Side-chain replacements in an antibody Fv against an Ig-like domain

The target is an Ig-like domain-containing protein from Boreoeutheria.

Target sequence (residues cited without a prefix): GDSVTQTEGVVTLPEKASLTLKCTYQSSYSGFLLWYVQYQNKELEMLLKSSLGNQKVTSRGFEATHISSDSSFHLQKSSGQTSDSAVYYCALSDK

Starting Fv (heavy chain H: and light chain L:, each numbered sequentially): VH: QVQLQESGPGLVKPSQTLSLTCSFSGFSLPRLFVSLGWIRQPSGKGLEWLAHIDPFNEKDYNPSLKSRLTISKDTSKNQVSLKITSVTAADTAVYFCAHLRGFTPSRRYWGQGTLVTVSS VL: DIQMTQSTSSLSASVGDRVTITCRASQSISNYLNWYQQKPGKAVKLLIYYASRLGSGVPSRFSGSGSGTDYTLTISSLQQEDFATYFCQQHDSDPLTFGQGTKLEIK

Structure prediction before any mutation:
């Protein structure tokens, strides 16, 4: 079956600290890999989405590269802000 | 265990608004990731998709019915609701709440359905 | 709208039989097709997703095949609990649409 494994998604981030959250998956299903974010007292937001392997996507200073050979979609931000403190989720979705 | 439970009025008079609620629990992802939709089945007829709401509060409606439908989500109550305005006898059906698309494609869940009859 | 057609509305079979149920889409749906099992008074159950993948917890006697517009659900050795209505569903594009169902009955 399909599964997604990620680094603990609850993040408290000091100013200028880097953020790295790992995400790996097990699936032969052709679908989408996504990072979502939920800031305190706000609705869930889509952060990054990739439909194909070996593609780098960026948004709001975040980046992730879908690497098919590693089955990975790790989230990174090199210089974060305290406002980046949030809950982060990695997910696999169909069409 | 994932559970979806529909709740509805049973009987609605023509021209009124039909209100349905789906209560959900047991999803392994946070309940904010739950994508739920509504499907109906009139007696002796096929299934008709009505509407769907995703974790981002994005709403999709069957175009043939869109002007009469409103889907909404109350995450504090673990509920998704559907309203159908100006009902007629053609709206008599069993109404299902279901997880039909989005996350975890190998696992899809339906409620058992609730009968709604439109009659004077 | 993508129309889904199950040409057989009712099928009679015996325990142990191999049963095949077909579903045709009005245009290519690129394997975005699920098969469901429906029994009165019970929640609808996913059997097959992405045309050929077995749903979680579904017995291996169920299988799916096909591509493009033509899809097939197969039950390799029918069990007593398999008498139900089976329908396909496409999710290639909105609105989501369903086959009208094939009722599998005891012969």
């Amino acid at each position: 079956g399909d599964s997604v494994t990620q680094t603990e998604g609850v993040v408290t981030l000091p100013e200028k600290a880097s953020l790295t959250l790992k995400c790996t998956y097990q699936s032969s299903y052709s679908g989408f890999l996504l990072w979502y974010v939920q800031y305190q007292n706000k609705e869930l937001e889509m952060l990054l989405k990739s439909s194909l392997g070996n593609q780098k996507v960026t948004s709001r200073g975040f980046e992730a590269t879908h690497i098919s050979s590693d089955s990975s979609f790790h989230l990174q931000k090199s210089s974060g802000q305290t406002s980046d403190s949030a809950v982060y989720y990695c997910a696999l979705s169909d069409k | 265990q994932v559970q979806l439970q529909e709740s509805g009025p049973g009987l609605v008079k023509p021209s009124q608004t039909l209100s349905l609620t789906c209560s959900f629990s047991g999803f392994s992802l946070p309940r904010l990731f739950v994508s739920l939709g509504w499907i109906r089945q009139p007696s002796g007829k096929g299934l008709e998709w009505l509407a769907h709401i995703d974790p981002f509060n994005e709403k999709d409606y069957n175009p043939s019915l869109k002007s009469r439908l409103t889907i909404s989500k109350d995450t504090s109550k673990n509920q998704v609701s559907l309203k159908i305005t100006s009902v007629t006898a053609a709206d008599t059906a069993v109404y299902f709440c279901a997880h039909l698309r989005g996350f975890t494609p190998s696992r899809r869940y339906w409620g058992q359905g609730t009968l709604v009859t439109v009659s004077s | 709208d993508i129309q889904m057609t199950q040409s057989t509305s009712s099928l009679s079979a015996s325990v142990g039989d191999r049963v095949t149920i077909t579903c045709r889409a009005s245009q290519s749906i690129s394997n975005y097709l699920n098969w469901y099992q429906q029994k009165p008074g019970k929640a609808v159950k996913l059997l097959i997703y992405y045309a050929s993948r077995l749903g979680s917890g579904v017995p291996s006697r169920f299988s799916g095949s096909g591509s493009g517009t033509d899809y097939t659900l197969t039950i390799s050795s029918l069990q007593q609990e398999d008498f139900a209505t089976y329908f396909c569903q496409q999710h290639d594009s909105d609105p989501l649409t369903f086959g009208q169902g094939t009722k599998l009955e005891i012969k």

Every structure and every effect on binding described here comes from computation rather than experiment.

1. Q: What happens with L:N31G, L:H91D and L:D92Y? L:N31 has no stable target contact, L:H91 rests against D94, and L:D92 forms a salt bridge with K95. A: Predicted affinity falls sharply, and the starting design remains the template, the best so far. No reliable pose emerges, but placing an acid near D94 while removing the one paired with K95 plausibly spoils the charge match.

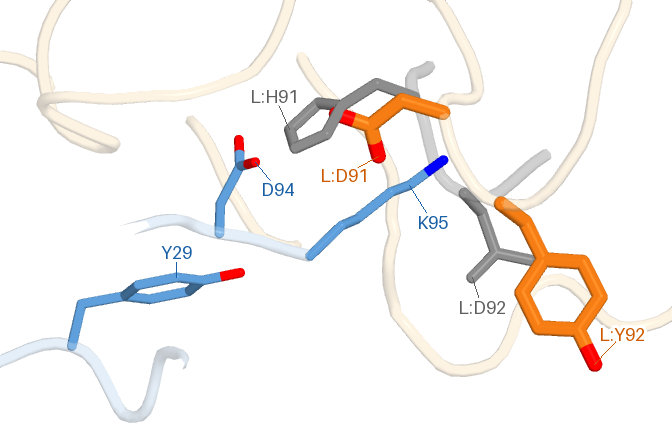
L:H91D and L:D92Y near Y29, D94 and K95, with old side chains gray, new ones orange and target residues blue. Dashes in these pictures mark polar contacts in a single prediction; the text follows the consensus of the predictions, so the two can differ.

2. Q: H:R101 grazes D94, H:R108 forms a salt bridge with it, and L:Y50 lies against Y29. How do H:R101G, H:R108N and L:Y50W fare? A: They are expected to hurt, so the template stays. The pose is too uncertain to read, though losing two positive charges around the acidic D94 is a likely cost.

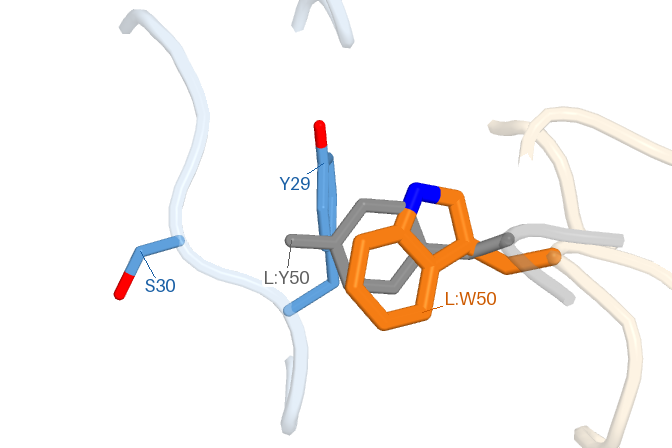
L:Y50W beside target residues Y29 and S30.

3. Q: H:F33 contacts Y36, L44 and Y89, while H:F56 covers Y36, L44, E45 and M46. What do H:F33W and H:F56V do? A: The pair is predicted to improve binding and enters the template. Both new residues keep the same partners, so the contacts alone do not explain the gain. Perhaps a larger ring and a smaller neighbor share this mostly hydrophobic patch more comfortably.

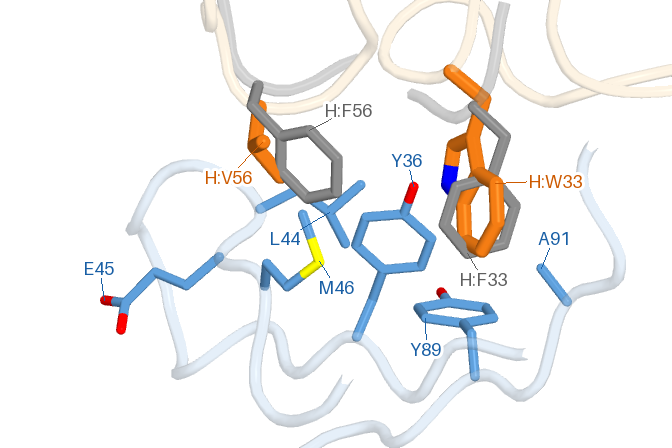
H:F56V and H:F33W with Y36, L44, E45, M46 and Y89.

4. Q: What about H:V56L, L:Y50E and L:D92G? H:V56 meets Y36 and L44 through M46, L:Y50 meets Y29, and L:D92 holds K95 by a salt bridge and a backbone hydrogen bond. A: This step underperforms the template in silico. H:L56 and L:E50 keep their partners, but L:G92 lets go and the pose shifts. H:W33 leaves Y89, and K95 loses L:Y32 and sits near the positive H:R101. The lost charge pairing may contribute.

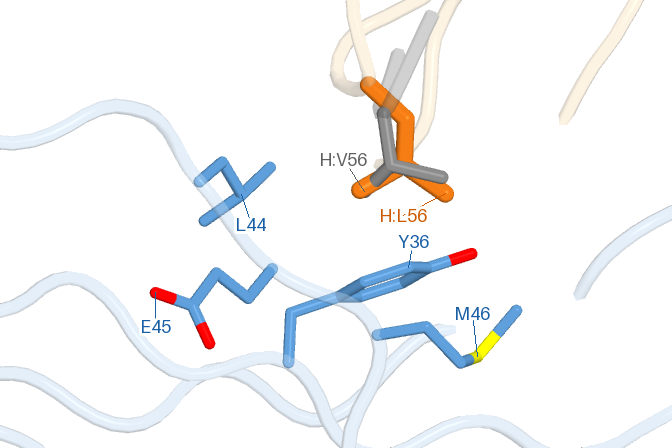
H:V56L among Y36, L44, E45 and M46.

5. Q: H:R101 brushes K95, the framework residue L:Y49 skims D2, S28 and Y29, and L:D92 pairs with K95. Where do H:R101G, L:Y49P and L:D92S lead? A: The calculation strongly disfavors them. H:G101 just reaches D94, neither new light-chain residue holds the target, and H:W33 loses Y36. Beyond the missing salt bridge, proline may distort the framework leading into CDR-L2.

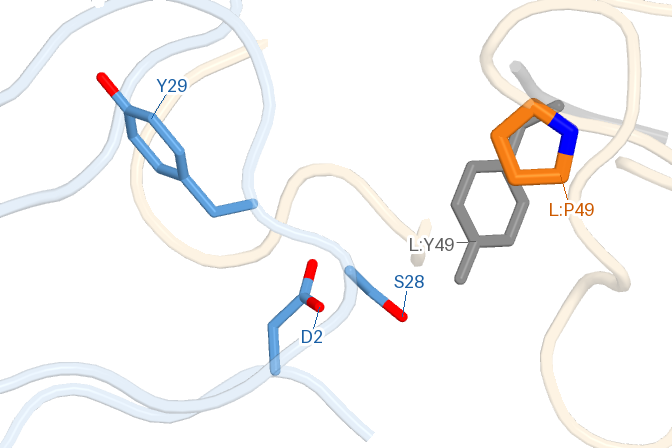
L:Y49P with target residues D2, S28 and Y29.

6. Q: How does the template respond to H:G102S, H:S106D and L:D92Y? H:G102 shares a backbone-to-backbone hydrogen bond with D94, H:S106 has no regular partner, and L:D92 holds K95. A: Predicted affinity falls. H:S102 loses the hydrogen bond, H:D106 sits near the like-charged D2, and L:Y92 releases K95. Glycine allows backbone shapes that other residues resist, which may be what the bond to D94 requires.

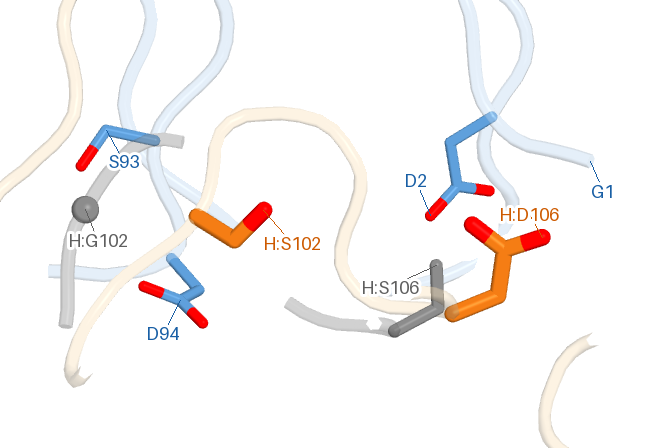
H:G102S and H:S106D near G1, D2, S93 and D94.

7. Q: H:L32 lightly touches Q38 and L44, H:W33 lies on Y36, L44 and Y89, and L:H91 hydrogen-bonds to the K95 backbone. What follows from H:L32A, H:W33Y and L:H91F? A: The set is predicted to impair binding. H:A32 grazes L44, H:Y33 meets only Y89 and A91, and L:F91 leans on Y29 and D94. Reduced coverage of Y36 and L44 could matter, as could phenylalanine's inability to replace the histidine's hydrogen bond.

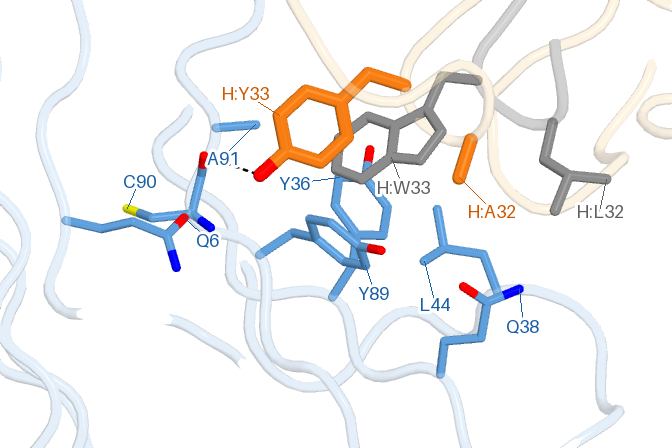
H:W33Y and H:L32A with Y36, Q38, L44, Y89 and A91.

8. Q: What if the light chain takes L:Y32F, L:R53D and L:D92L? L:Y32 and L:D92 both engage K95, and L:R53 hydrogen-bonds to the S28 backbone. A: These replacements are expected to hurt. L:D53 still bonds to S28, but L:F32 turns to Y29 and L:L92 finds no lasting contact. K95 thus loses two partners, a likely source of the decline.

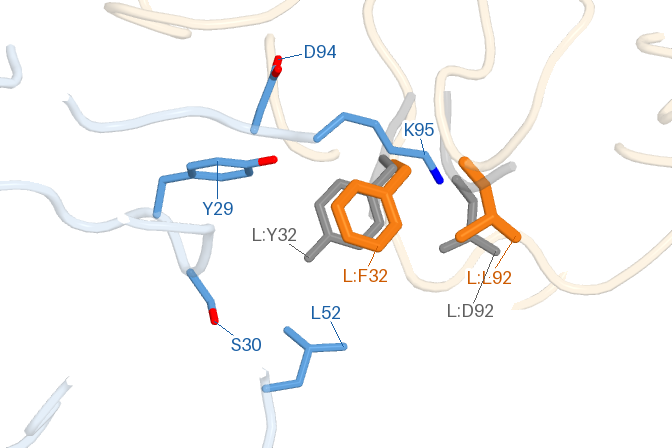
L:Y32F and L:D92L near Y29, S30, D94 and K95.

9. Q: H:V56 sits on Y36 and L44 through M46, while H:G102 and L:H91 bond to the backbones of D94 and K95, respectively. How do H:V56F, H:G102S and L:H91D compare? A: They underperform badly in silico, and the Fv cannot be placed with confidence. Any reason is therefore tentative, but the step endangers two hydrogen bonds and again brings an acid toward D94.

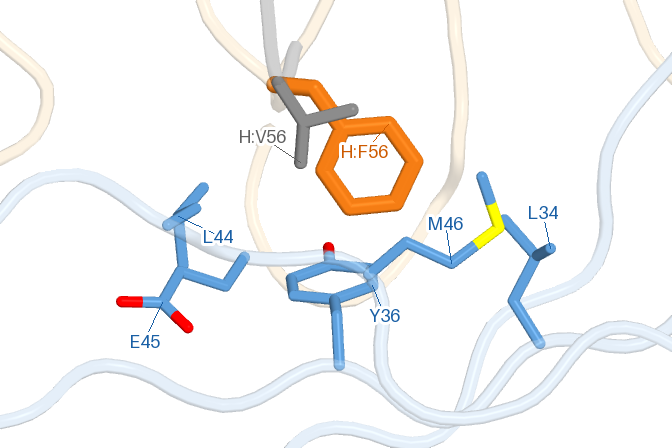
H:V56F with L34, Y36, L44, E45 and M46.

10. Q: What comes of H:L32S, H:P105L and H:S106D? H:L32 skims Q38 and L44, H:P105 rests on Y29 and D94, and H:S106 has no firm contact. A: Predicted affinity rises, and all three join the template. H:L105 keeps the proline's partners, while H:S32 brushes Y36 and H:D106 brushes G1. The pose shifts: the H:P30 backbone bonds to Y36, H:V56 leaves Y36, and H:W33 trades L44 and Y89 for L34 and M46. Removing proline may let CDR-H3 relax and the Fv settle differently, though no single replacement can be credited.

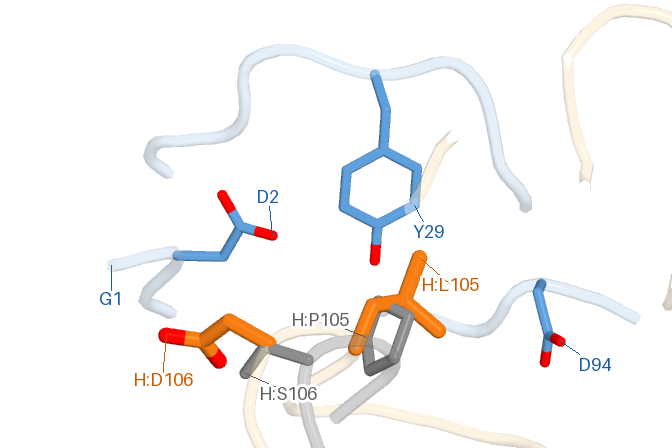
H:P105L and H:S106D beside G1, D2, Y29 and D94.

11. Q: H:F103 now lies against D2, S3, V4 and L92, while L:Y32 and L:R53 bond to the backbones of S30 and S28, respectively. What do H:F103M, L:Y32M and L:R53N bring? A: The calculation favors this design, which becomes the template. H:M103 retains S3, V4 and L92, L:M32 grazes S30 and D94, and L:N53 hydrogen-bonds to S28. The contacts offer no clear explanation, although flexible methionine may fit these strands more easily than a rigid ring.

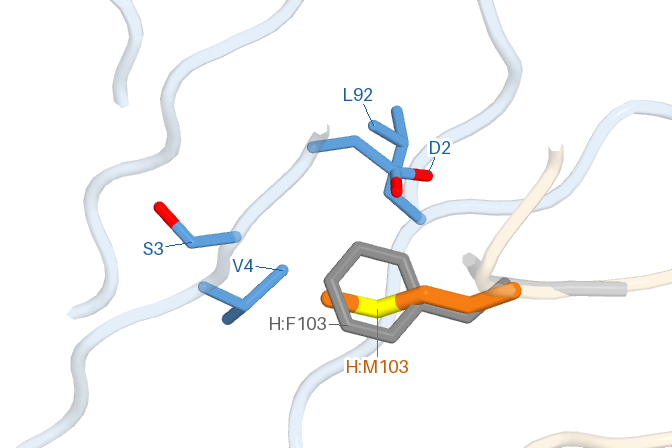
H:F103M among D2, S3, V4 and L92.

12. Q: How about H:R31S, H:V56F and L:N53K? H:R31 leans on Y89, H:V56 covers L44 through M46, and L:N53 bonds to S28. A: They are predicted to impair binding severely. L:K53 adds a salt bridge with D2 and H:F56 reaches Y36, but H:S31 loses Y89. H:P30 also loses its bond to Y36, and H:W33 slips from L34 and M46 to L44. The added ring may crowd this patch, at a cost the new salt bridge does not repay.

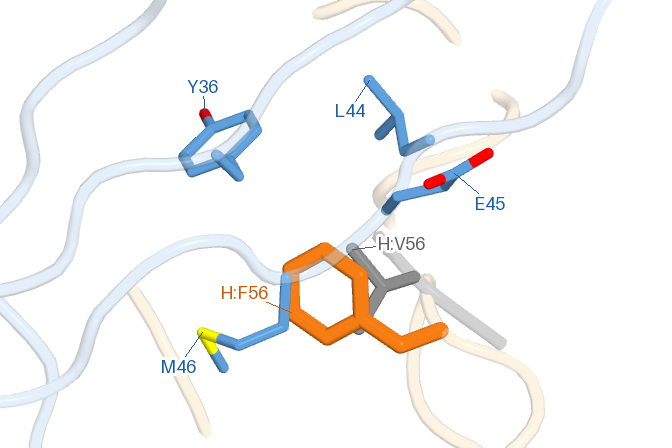
H:V56F beside Y36, L44, E45 and M46.

13. Q: H:W33 spans L34, Y36, M46 and A91, the H:G102 backbone bonds to D94, and H:M103 meets S3, V4 and L92. What is the effect of H:W33F, H:G102S and H:M103F? A: Predicted affinity falls steeply. H:F33 sits on Y36, L44 and Y89, H:S102 only skims L92 through D94, and H:F103 has no stable partner. The hydrogen bonds from H:P30 to Y36 and from L:H91 to D94 also vanish, suggesting that both regions loosen.

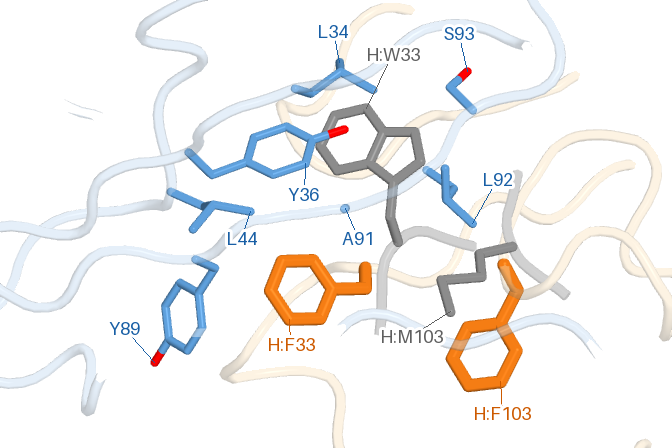
H:W33F and H:M103F with L34, Y36, L44, Y89, A91 and L92.

14. Q: What happens with three aromatics, H:V56F, H:R101Y and H:M103F? H:V56 contacts L44 through M46, and H:M103 contacts S3, V4 and L92. H:R101 lies along D94 and K95, forming a salt bridge with the first despite sharing the charge of the second. A: This step is strongly disfavored by the calculation. H:F56 adds Y36, and H:F103 adds D2 and a backbone bond with L92. H:Y101 keeps both neighbors without the salt bridge, and L:H91 loses D94. Polar partners for D94 may be worth more than the extra packing.

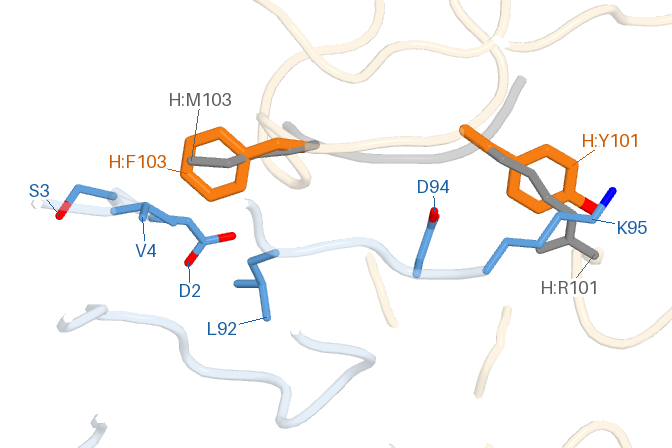
H:M103F and H:R101Y near D2, S3, V4, L92, D94 and K95.

15. Q: H:P30 bonds to Y36 and rests on Y89, H:L105 touches Y29 and target D94, and the antibody's own L:D94 pairs with K95. How do H:P30M, H:L105I and L:D94Q perform? A: They underperform the template in silico. H:I105 keeps the same partners, but H:M30 and L:Q94 disengage, H:R31 leaves Y89, and H:W33 slides back to L44 and Y89. Proline may hold CDR-H1 in a useful shape, and the lost salt bridge could add to the cost.

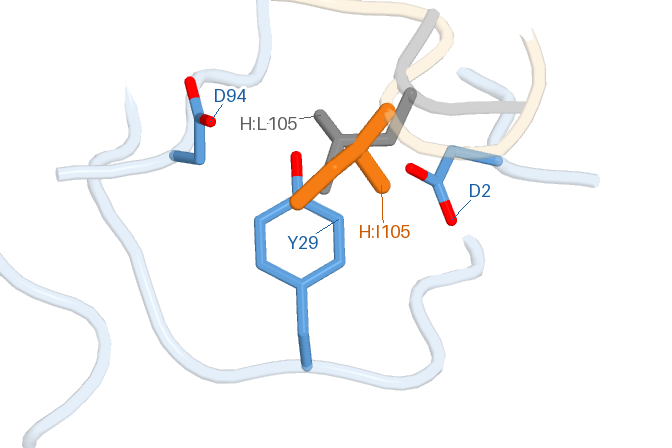
H:L105I with target residues D2, Y29 and D94.

16. Q: Where do H:P55L, H:G102S and L:Y50A take the design? H:P55 just reaches L44, H:G102 bonds to D94, and L:Y50 lies on Y29. A: They are expected to hurt greatly. H:L55 presses on L44 and L:A50 still meets Y29, but H:S102 loses D94. The pose shifts, breaking the H:P30 bond to Y36 and pulling H:W33 off L34 and Y36. Both the loss of glycine and alanine's small surface against Y29 are plausible causes.

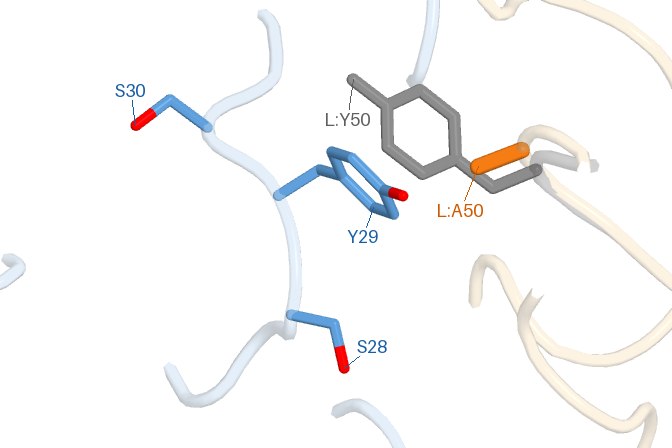
L:Y50A beside S28, Y29 and S30.

17. Q: H:V56 covers L44 through M46, L:M32 brushes S30 and D94, and L:N53 bonds to S28. What do H:V56Y, L:M32Q and L:N53L yield? A: Predicted affinity falls far below the template's. H:Y56 exchanges L44 for Y36, L:Q32 grazes D94, and L:L53 touches S28 without a hydrogen bond. H:P30 loses Y36 and Y89, and H:W33 loses L34. As in step 12, a ring in CDR-H2 may compete with CDR-H1 for room around Y36.

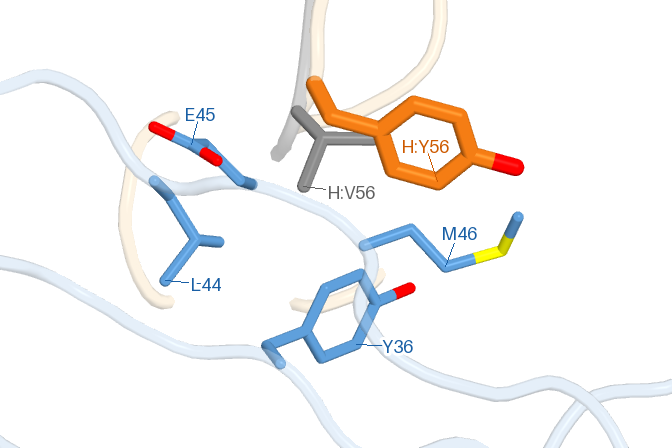
H:V56Y among Y36, L44, E45 and M46.

The best design is the template from step 11, which is predicted to bind far better than the start. It carries H:L32S, H:F33W, H:F56V, H:F103M, H:P105L, H:S106D, L:Y32M and L:R53N.

Final sequence: VH: QVQLQESGPGLVKPSQTLSLTCSFSGFSLPRSWVSLGWIRQPSGKGLEWLAHIDPVNEKDYNPSLKSRLTISKDTSKNQVSLKITSVTAADTAVYFCAHLRGMTLDRRYWGQGTLVTVSS VL: DIQMTQSTSSLSASVGDRVTITCRASQSISNMLNWYQQKPGKAVKLLIYYASNLGSGVPSRFSGSGSGTDYTLTISSLQQEDFATYFCQQHDSDPLTFGQGTKLEIK

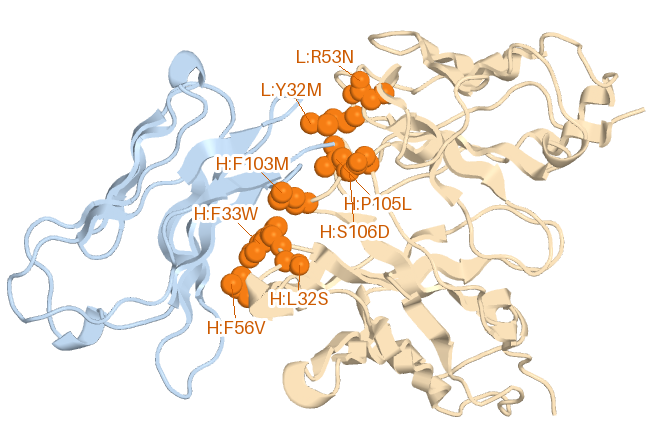
The final complex, with the target pale blue, the binder pale orange and side chains that differ from the start as orange spheres.

What does this target want from a binder? Because the replacements come in groups, each preference is an inference. On the hydrophobic face formed by L34, Y36, L44, M46 and Y89, the predictions favor a large tryptophan at H:33 beside a compact valine at H:56, with H:P30 bonding to Y36 and H:R31 resting on Y89. Every step that shrinks that tryptophan or enlarges that valine is disfavored.

Around target D94 and K95, the predictions favor complementary charges and hydrogen bonds. D94 takes salt bridges from H:R101 and H:R108 and hydrogen bonds from L:H91 and the H:G102 backbone. K95 pairs with acids, L:D92 in the early templates and H:D60 and L:D94 in the final model. Nearby, the favored side chains are flexible and nonpolar at H:M103 and H:L105, aromatic at L:Y50 against Y29, and polar at L:N53 against S28.

The calculations argue against serine at H:102, an acid at L:91, proline at L:49, and stripping charged partners from D94 or K95. They also suggest that an added contact is worth little if it displaces the network already holding Y36 or D94.